Designing a minibinder against an Acidobacteriota PDZ domain-containing protein

The target is a PDZ domain-containing protein from an Acidobacteriota bacterium.

Target sequence: MFHNLSRTIVVAALLAGAAAVHADDPKCSASARECEQRIRQMLSGRRFLGVTIEEQRPGGLVVKAITAKSPAERYGLKEGDRLIALNGRSLTQASAKEFKQILAGARADGKLWLIIWRRGAYRRVDAQLEPYTKEQIDKIIAAHLAESHTTTAGAQ

Starting binder sequence: MSKEYEEAKRFLEENAEDFKKMLRRSAKDFRSIINAILELSMSEEDKERFKELVYEEFKDVEGFEEFLKQ

Predicted structure:
């Protein structure tokens, strides 16, 4: 009962990656306000693509979800696309870690070209990484604070 | 020739310069992509035709000998 029931909430997607950072953690000894400021500064200069990927066995990556109003959506990536290459680097046997590393290396100029496989055809997708909007950063912070227990003081 | 072979040929030729850059940088990455194309969409007969196409298009590109070794 306990382990199979309802942990779908944890899939709160792209934000779950920051779940290791807590306000009372030694790495996050800062207050909720200081943690928000740190996150805001970290994200303010960053660019993103907006995909959730699923690793395939024995390797490879498929687009599981597209973030609304993201570069991925605007430039035409779709759920179900198999990632073949990014900026001349093969993704056919890549892990999610490798993908993130290649993507981070592209952020300086923000330009991406992808090769994907979709419904029997290879497609080239030329995309541009874009900065987070203020609204996107606010949502990320709010989700982080909710998971880090600032809202659970005695009520939950 | 099948539609799958013609699609792979079209894609390779339309993006040939980017594939050449990839080969020069990493014969391993180039091989992985070529192998993925070979396995995704082609009959065995068309695979041999595609391999010949790759040879003719890339034989003079730096890194091709390393690609052949694997």
């Amino acid at each position: 009962m306990f382990h199979n029931l309802s942990r779908t909430i944890v899939v709160a997607a792209l934000l779950a990656g920051a779940a290791a950072v807590h306000a009372d953690d030694p790495k996050c000894s800062a207050s909720a306000r200081e943690c928000e400021q740190r996150i805001r500064q970290m994200l303010s200069g960053r660019r993103f693509l907006g995909v959730t990927i699923e690793e395939q066995r024995p390797g490879g990556l498929v687009v599981k979800a597209i973030t609304a109003k993201s570069p991925a959506e605007r430039y035409g990536l779709k759920e179900g696309d198999r990632l073949i290459a990014l900026n001349g680097r093969s993704l056919t046997q890549a892990s999610a870690k490798e993908f993130k590393q290649i993507l981070a290396g592209a952020r300086a100029d923000g330009k991406l070209w992808l090769i994907i496989w979709r419904r029997g055809a290879y497609r080239r997708v030329d995309a541009q990484l874009e900065p987070y909007t203020k609204e996107q950063i606010d949502k990320i912070i709010a989700a982080h604070l909710a998971e880090s227990h600032t809202t659970t003081a005695g009520a939950q | 020739m099948s539609k799958e072979y013609e699609e792979a040929k079209r894609f390779l030729e339309e993006n040939a310069e980017d594939f050449k850059k990839m080969l020069r940088r990493s014969a391993k990455d180039f091989r992985s992509i070529i192998n993925a194309i070979l396995e995704l969409s082609m009959s065995e007969e068309d695979k041999e035709r595609f391999k010949e196409l790759v040879y003719e298009e890339f034989k003079d590109v730096e890194g091709f000998e390393e690609f052949l070794k694997q």

Every structure and every effect on binding described here is a computer prediction, not a measurement.

1. What happens when the binder's first helix changes from F to Y at position 11? The substitution is expected to hurt, so the starting design stays. F11 rests against the target's I115, Y122 and R123, whereas the candidate with Y11 cannot be placed on the target with confidence. Tyrosine adds only a hydroxyl group, which suggests that this spot lacks either the room or a polar partner for it.

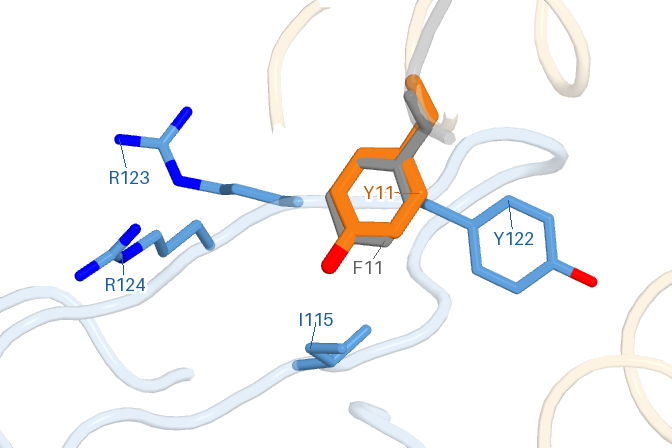
F to Y at binder position 11, with the old side chain in gray, the new one in orange and target residues I115, Y122, R123 and R124 in blue. Dashes in these pictures mark polar contacts in a single prediction; the discussion ignores those that don't recur across predictions.

2. Do K to E at position 3 and E to N at position 4 make a difference? Predicted affinity stays about level, and neither is kept. Both original residues sit near the start of the binder's first helix without steady contact with the target. E3 also makes none, and N4 only grazes target G120, so these changes probably lie too far out to matter.

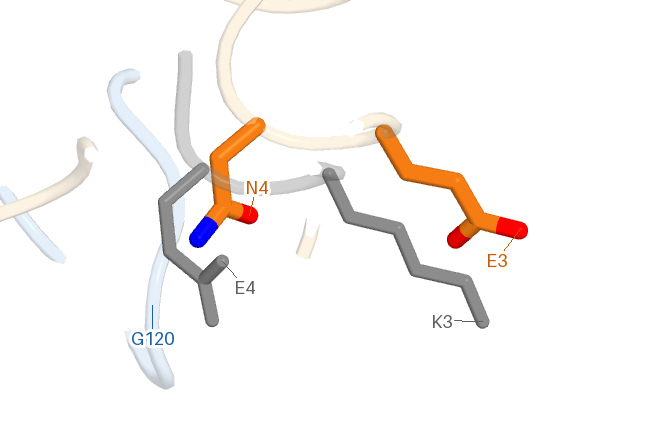
K to E at binder position 3 and E to N at position 4, with target G120.

3. How does L to I at position 40, in the second helix, fare? It is predicted to be harmless, but brings no gain and is not adopted. Like leucine, isoleucine lies against the target's W117 and Y122, and either hydrocarbon side chain seems to suit these aromatic rings. Elsewhere, binder R25 loses its contacts with target G88 and R89 at no evident net cost.

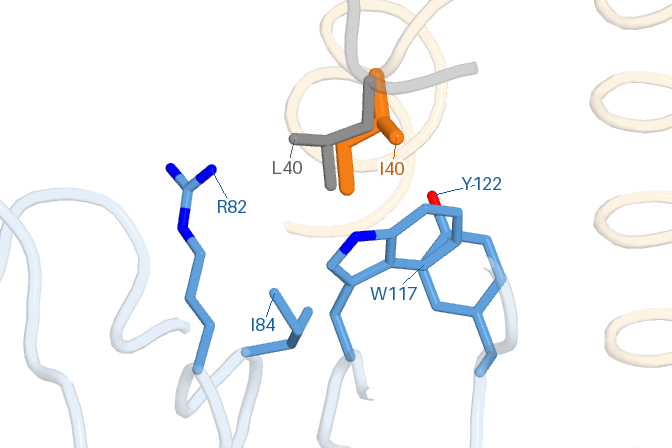
L to I at binder position 40, with target R82, I84, W117 and Y122.

4. What about D to L at position 18 together with D to E at position 29? The candidate is about even by the score and is set aside. In the first helix, binder D18 touches target W113 and forms a salt bridge with R124; leucine touches both but cannot pair with a charge. In the second helix, D29 has a salt bridge to target R89 and touches S90, while E29 lies against G88 instead. Binder E7 gains contact with target W117 and Y122, and binder S32 gains a hydrogen bond to the backbone of target S90, which may offset the losses.

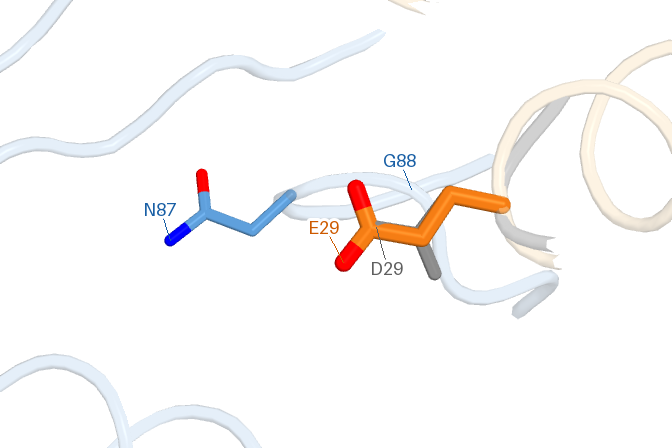
D to E at binder position 29, with target N87 and G88 and the old binder laid onto the new pose.

5. Does S to T at position 41, in the loop after the second helix, change anything? It is expected neither to help nor to hurt, and serine stays. S41 touches target W117. Threonine, with its extra methyl group, keeps that contact and also touches and hydrogen-bonds to Y122. However, hydrogen bonds from binder N15 to target R124 and from binder R25 to the backbone of target G88 disappear, so gains and losses may cancel.

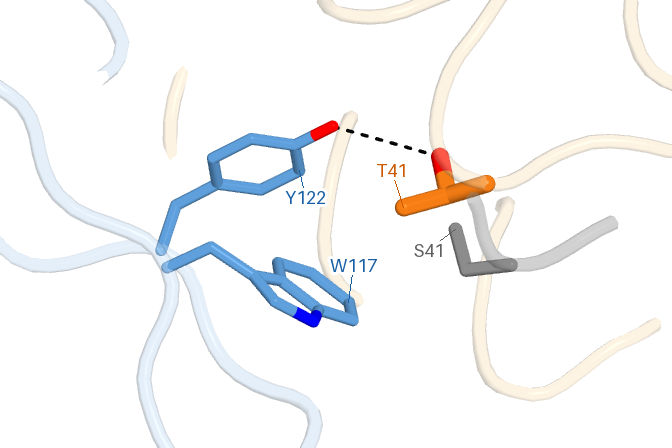
S to T at binder position 41, with target W117 and Y122.

6. What is the effect of M to H at position 22, in the first helix? Predicted affinity falls, and methionine is retained. M22 lies against target G88 and W113. Histidine touches both and reaches N87 as well, but binder R25 loses its contacts with target G88 and R89. Since that loss is tolerated in candidate 3, the likelier cause is that a rigid, polar ring fits beside W113 less well than a flexible, nonpolar chain.

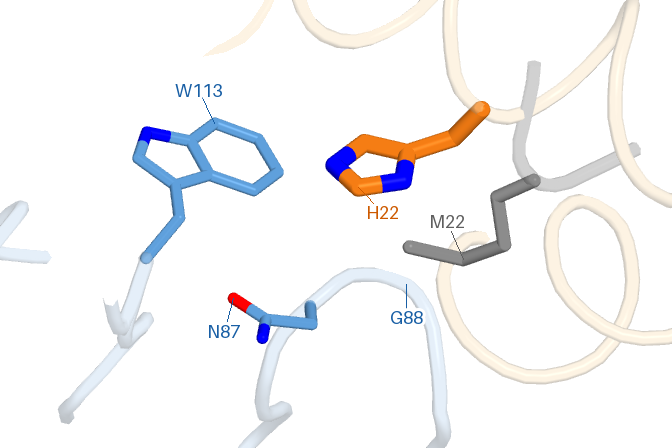
M to H at binder position 22, with target N87, G88 and W113.

7. How does the binder respond to D to E at both position 18 and position 29? The pair is predicted to be neutral and is not carried forward. Each side chain keeps its charge and grows by one carbon. E18 still touches target W113 but lacks the salt bridge to R124, and E29 trades target R89 and S90 for G88. Together with candidate 4, this suggests that the design depends little on these salt bridges.

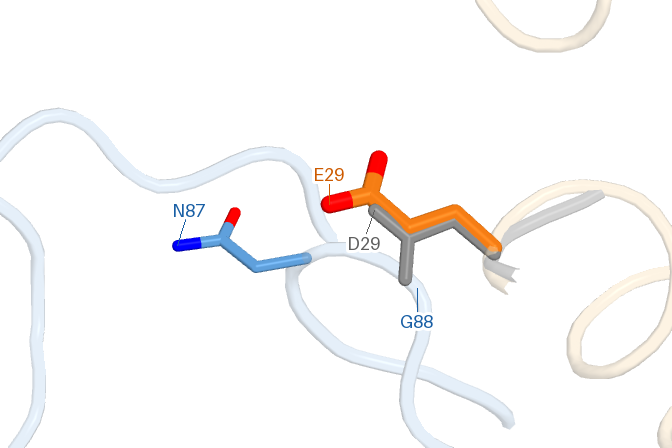
D to E at binder position 29, with target N87 and G88 and the old binder laid onto the new pose.

8. What does I to F at position 33, in the second helix, do? It is predicted to be very harmful and is dropped. Binder I33 nestles against target I84, A85 and S90, where a strand gives way to a loop. With phenylalanine, no reliable bound arrangement emerges. Both residues are hydrophobic, so the trouble is probably the size and shape of the ring.

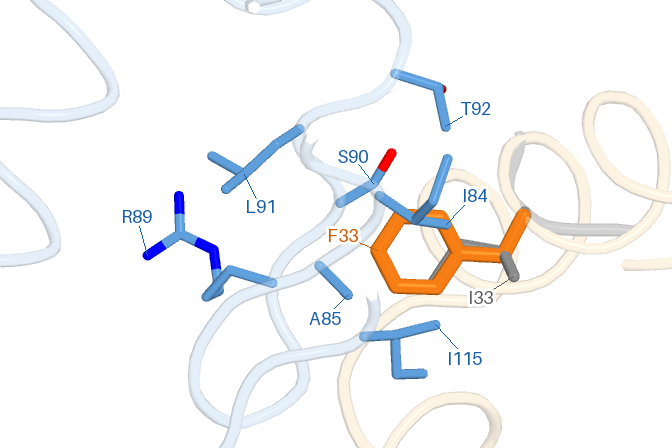
I to F at binder position 33, with the variant laid onto the earlier design's pose and target I84, A85, R89, S90, L91, T92 and I115 drawn.

9. How do F to V at position 11 and D to E at position 18 work together? This candidate is inferior by the score and is discarded. Binder F11 spans target I115, Y122 and R123, but the smaller valine reaches only Y122. E18 touches target W113 and this time keeps the salt bridge with R124. The lost coverage at position 11 is the more plausible cause, although neither substitution is tested alone.

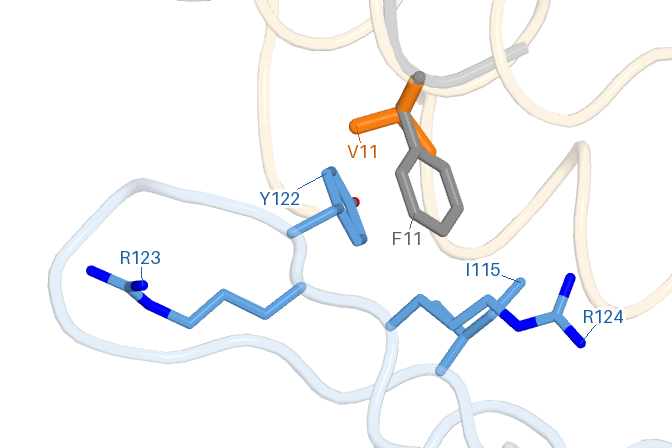
F to V at binder position 11, with target I115, Y122, R123 and R124.

10. What follows from I to K at position 37, in the second helix? Predicted affinity falls sharply, so isoleucine remains. Binder I37 sits against the ring of target Y122, while the lysine candidate has no dependable placement on the target. A positive charge is probably costly to bury in this nonpolar contact, particularly on a target face already rich in arginine.

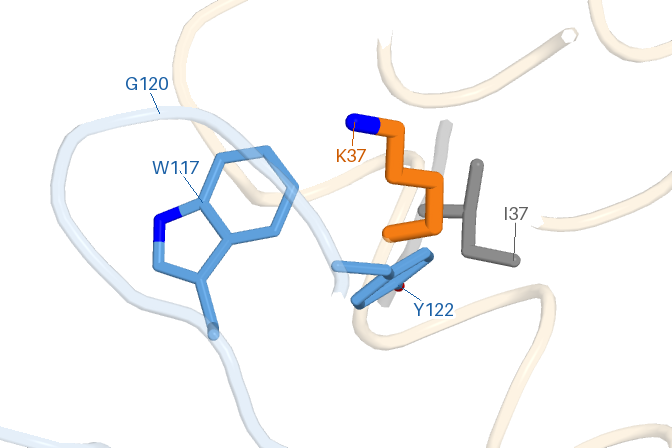
I to K at binder position 37, with target W117, G120 and Y122.

11. Do R to L at position 25 and R to K at position 49 matter? Together they are predicted to be harmless, with no benefit, and both are left behind. Binder R25, in the first helix, hydrogen-bonds to the backbone of target G88 and touches R89, bringing like charges close. L25 makes no steady contact, so the lost bond may be balanced by relief from repulsion. Position 49, in the third helix, has no steady target contact with either residue.

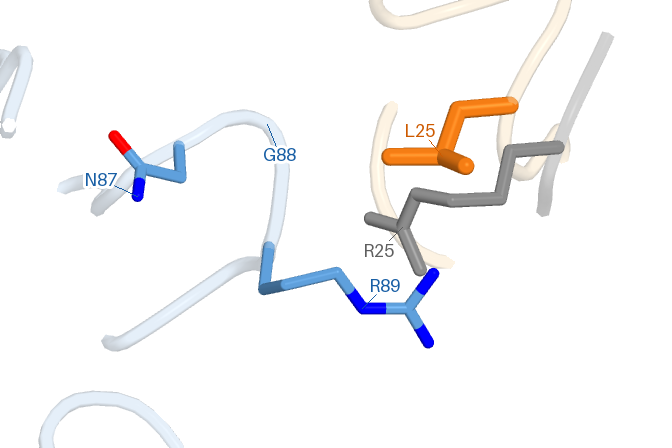
R to L at binder position 25, with target N87, G88 and R89.

12. What comes of D to S at position 29? Predicted affinity rises, and this candidate becomes the best design so far. Serine gives up aspartate's salt bridge to target R89 and its contact with S90, and lies against G88. Binder S32 now hydrogen-bonds to the backbone of target S90, binder E39 hydrogen-bonds to target T92, and binder I33 reaches G88, while binder R25 lets go of G88 and R89. Glutamate at position 29 also reaches G88 in candidates that show no gain, so a small, uncharged side chain may be what lets the second helix settle better along this loop.

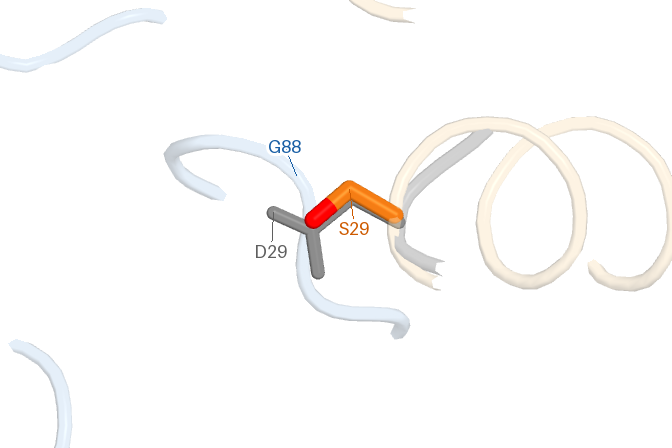
D to S at binder position 29, with target G88 and the old binder laid onto the new pose.

13. With S29 in place, how does A to T at position 36 fare? It is expected to hurt, and alanine is kept. Binder A36, in the second helix, only brushes target I84, S90 and T92. Threonine hydrogen-bonds to S90 and presses against T92, but the bonds that binder S32 and E39 make to those same residues are lost. Its branched, polar side chain seems to displace its neighbors' interactions.

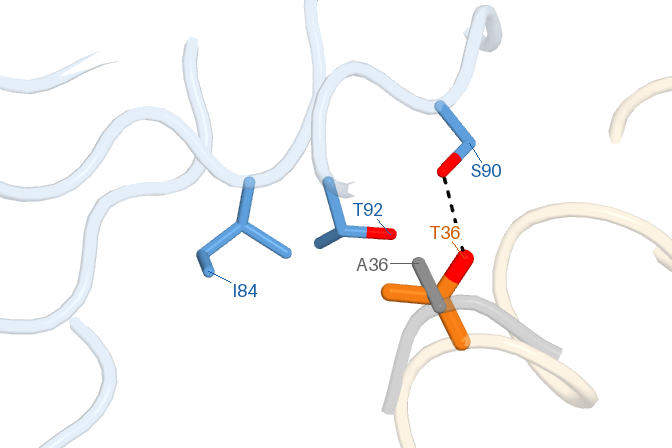
A to T at binder position 36, with target I84, S90 and T92.

14. What happens with E to W at position 7 and A to W at position 8? The pair is predicted to be strongly harmful and is rejected. In the binder's first helix, E7 touches target A121 and hydrogen-bonds to the backbone of Y122, while A8 just skims Y122. With both tryptophans, the bound position becomes uncertain. Crowding and the loss of that hydrogen bond are both plausible causes, and the substitutions cannot be judged separately.

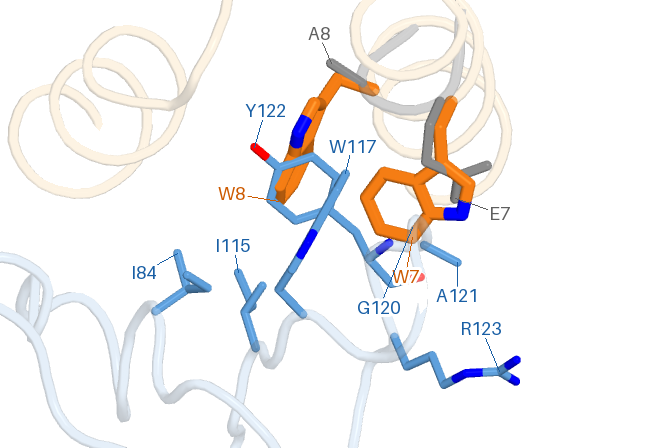
E to W at binder position 7 and A to W at position 8, with the variant laid onto the earlier design's pose and target I84, I115, W117, G120, A121, Y122 and R123 drawn.

15. What do I to V at position 33 and E to L at position 57 bring? The candidate is superior by the score, and both substitutions enter the best design so far. Valine keeps isoleucine's contacts with target A85 and G88, and binder L40 now reaches target I84. A smaller side chain may let the helix sit closer, consistent with the result for phenylalanine. Position 57, in the third helix, has no steady target contact before or after, but it could affect the binder's own fold, so neither substitution can take the credit alone.

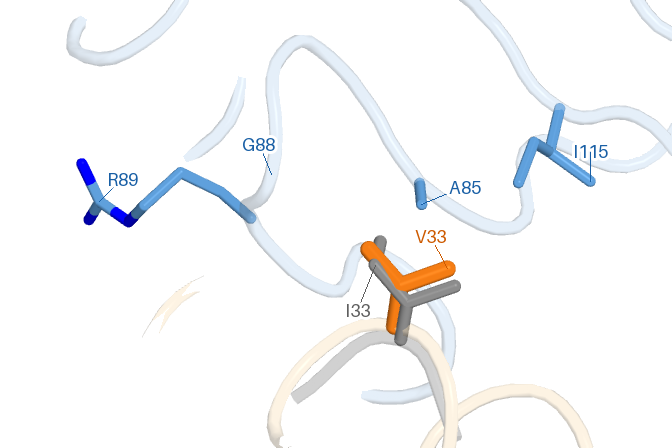
I to V at binder position 33, with target A85, G88, R89 and I115.

16. How about A to H at position 36 with I to M at position 37? Predicted affinity is essentially unchanged, and the pair is not adopted. Histidine reaches much further than alanine, touching target I84, T92, W117 and Y122 and hydrogen-bonding to Y122. Methionine stays against Y122 but lacks the backbone hydrogen bond that I37 has with it. Binder S29 also shifts from target G88 to R89 and S90. These look like even trades, and they suggest that size alone does not explain the result for threonine at position 36.

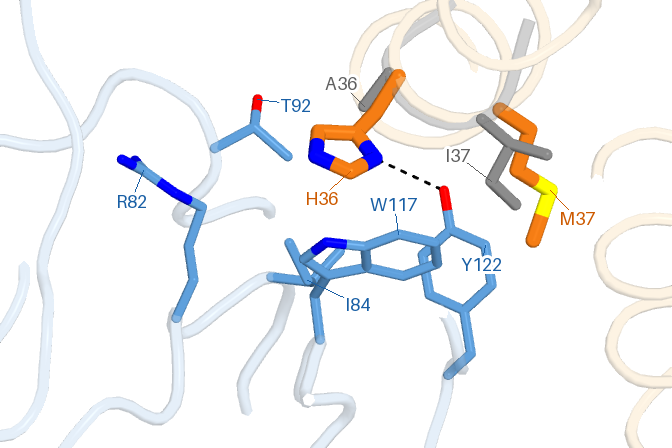
A to H at binder position 36 and I to M at position 37, with target R82, I84, T92, W117 and Y122 and the old binder laid onto the new pose.

17. What if I to M at position 37 is paired with L to N at position 40? This combination is expected to hurt and is not kept. M37 again touches target Y122 without the backbone hydrogen bond. Binder L40 covers target R82, I84, W117 and Y122, whereas asparagine rests only on W117 and hydrogen-bonds to Y122. A polar amide is probably a poor replacement for that broad nonpolar contact, though methionine may share the blame.

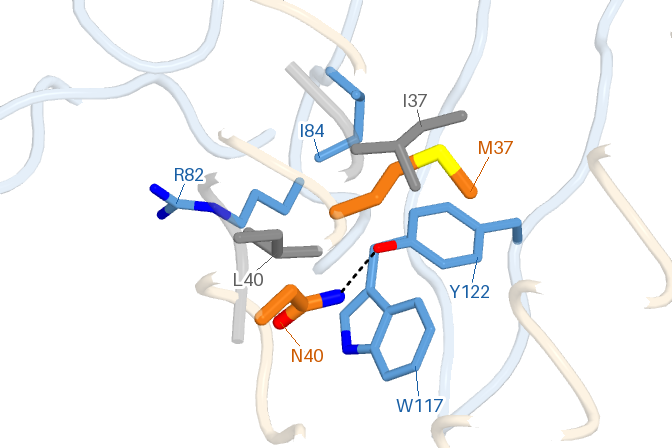
I to M at binder position 37 and L to N at position 40, with target R82, I84, W117 and Y122.

18. What results from E to M at position 7 and A to K at position 8? Predicted affinity falls steeply, and the best design so far stands. Binder E7 touches target W117 and A121 and hydrogen-bonds to the backbone of Y122. Methionine touches G120 and A121 but cannot reproduce that bond. K8 presses on Y122, which alanine hardly reaches, and binder L40 loses target W117. As in candidate 14, the cause could be the missing glutamate, the added bulk at position 8, or both.

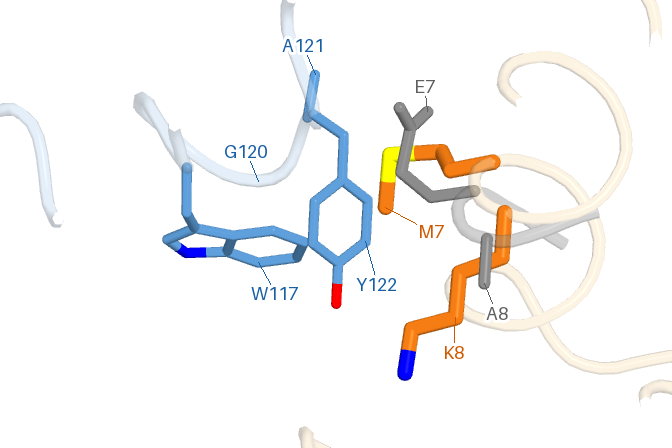
E to M at binder position 7 and A to K at position 8, with target W117, G120, A121 and Y122.

The best design overall is candidate 15, which carries D to S at position 29, I to V at position 33 and E to L at position 57. Its predicted affinity is far above that of the starting design, and its interface is modelled with confidence.

Final binder sequence: MSKEYEEAKRFLEENAEDFKKMLRRSAKSFRSVINAILELSMSEEDKERFKELVYELFKDVEGFEEFLKQ

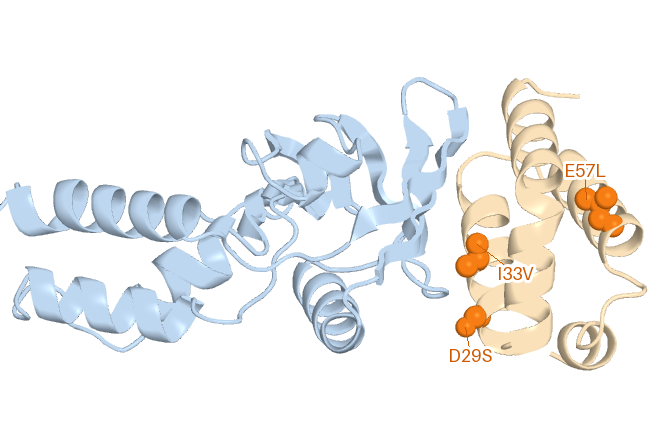
The whole final complex, with the target in pale blue, the binder in pale orange and the side chains that differ from the start as orange spheres.

So what does this target want from a binder? The predictions favor nonpolar side chains from the first two helices laid across its strands. Binder F11 covers target I115 and Y122 through R124, and binder M22 meets target G88 and W113. In the second helix, I37 rests on target Y122, and L40 covers target R82, I84, W117 and Y122. Along the target's A85 and G88, the predictions favor small residues: serine at binder position 29 and valine at position 33, the latter tested only alongside L57.

Polar contacts surround this center. Binder E7 and R10 hydrogen-bond to the backbone of target Y122, binder S32 to the backbone of target S90, and binder E39 to target T92. Binder D18 pairs with target R124, though that salt bridge appears dispensable, as does the starting design's bridge to R89.

The predictions argue against tyrosine at binder position 11, histidine at 22, phenylalanine at 33, threonine at 36 and lysine at 37. Less directly, since they come in pairs of substitutions, they also disfavor valine at 11, asparagine at 40, and replacing E7 while enlarging A8. On this surface, a well-fitting side chain is expected to matter more than an extra hydrogen bond or salt bridge.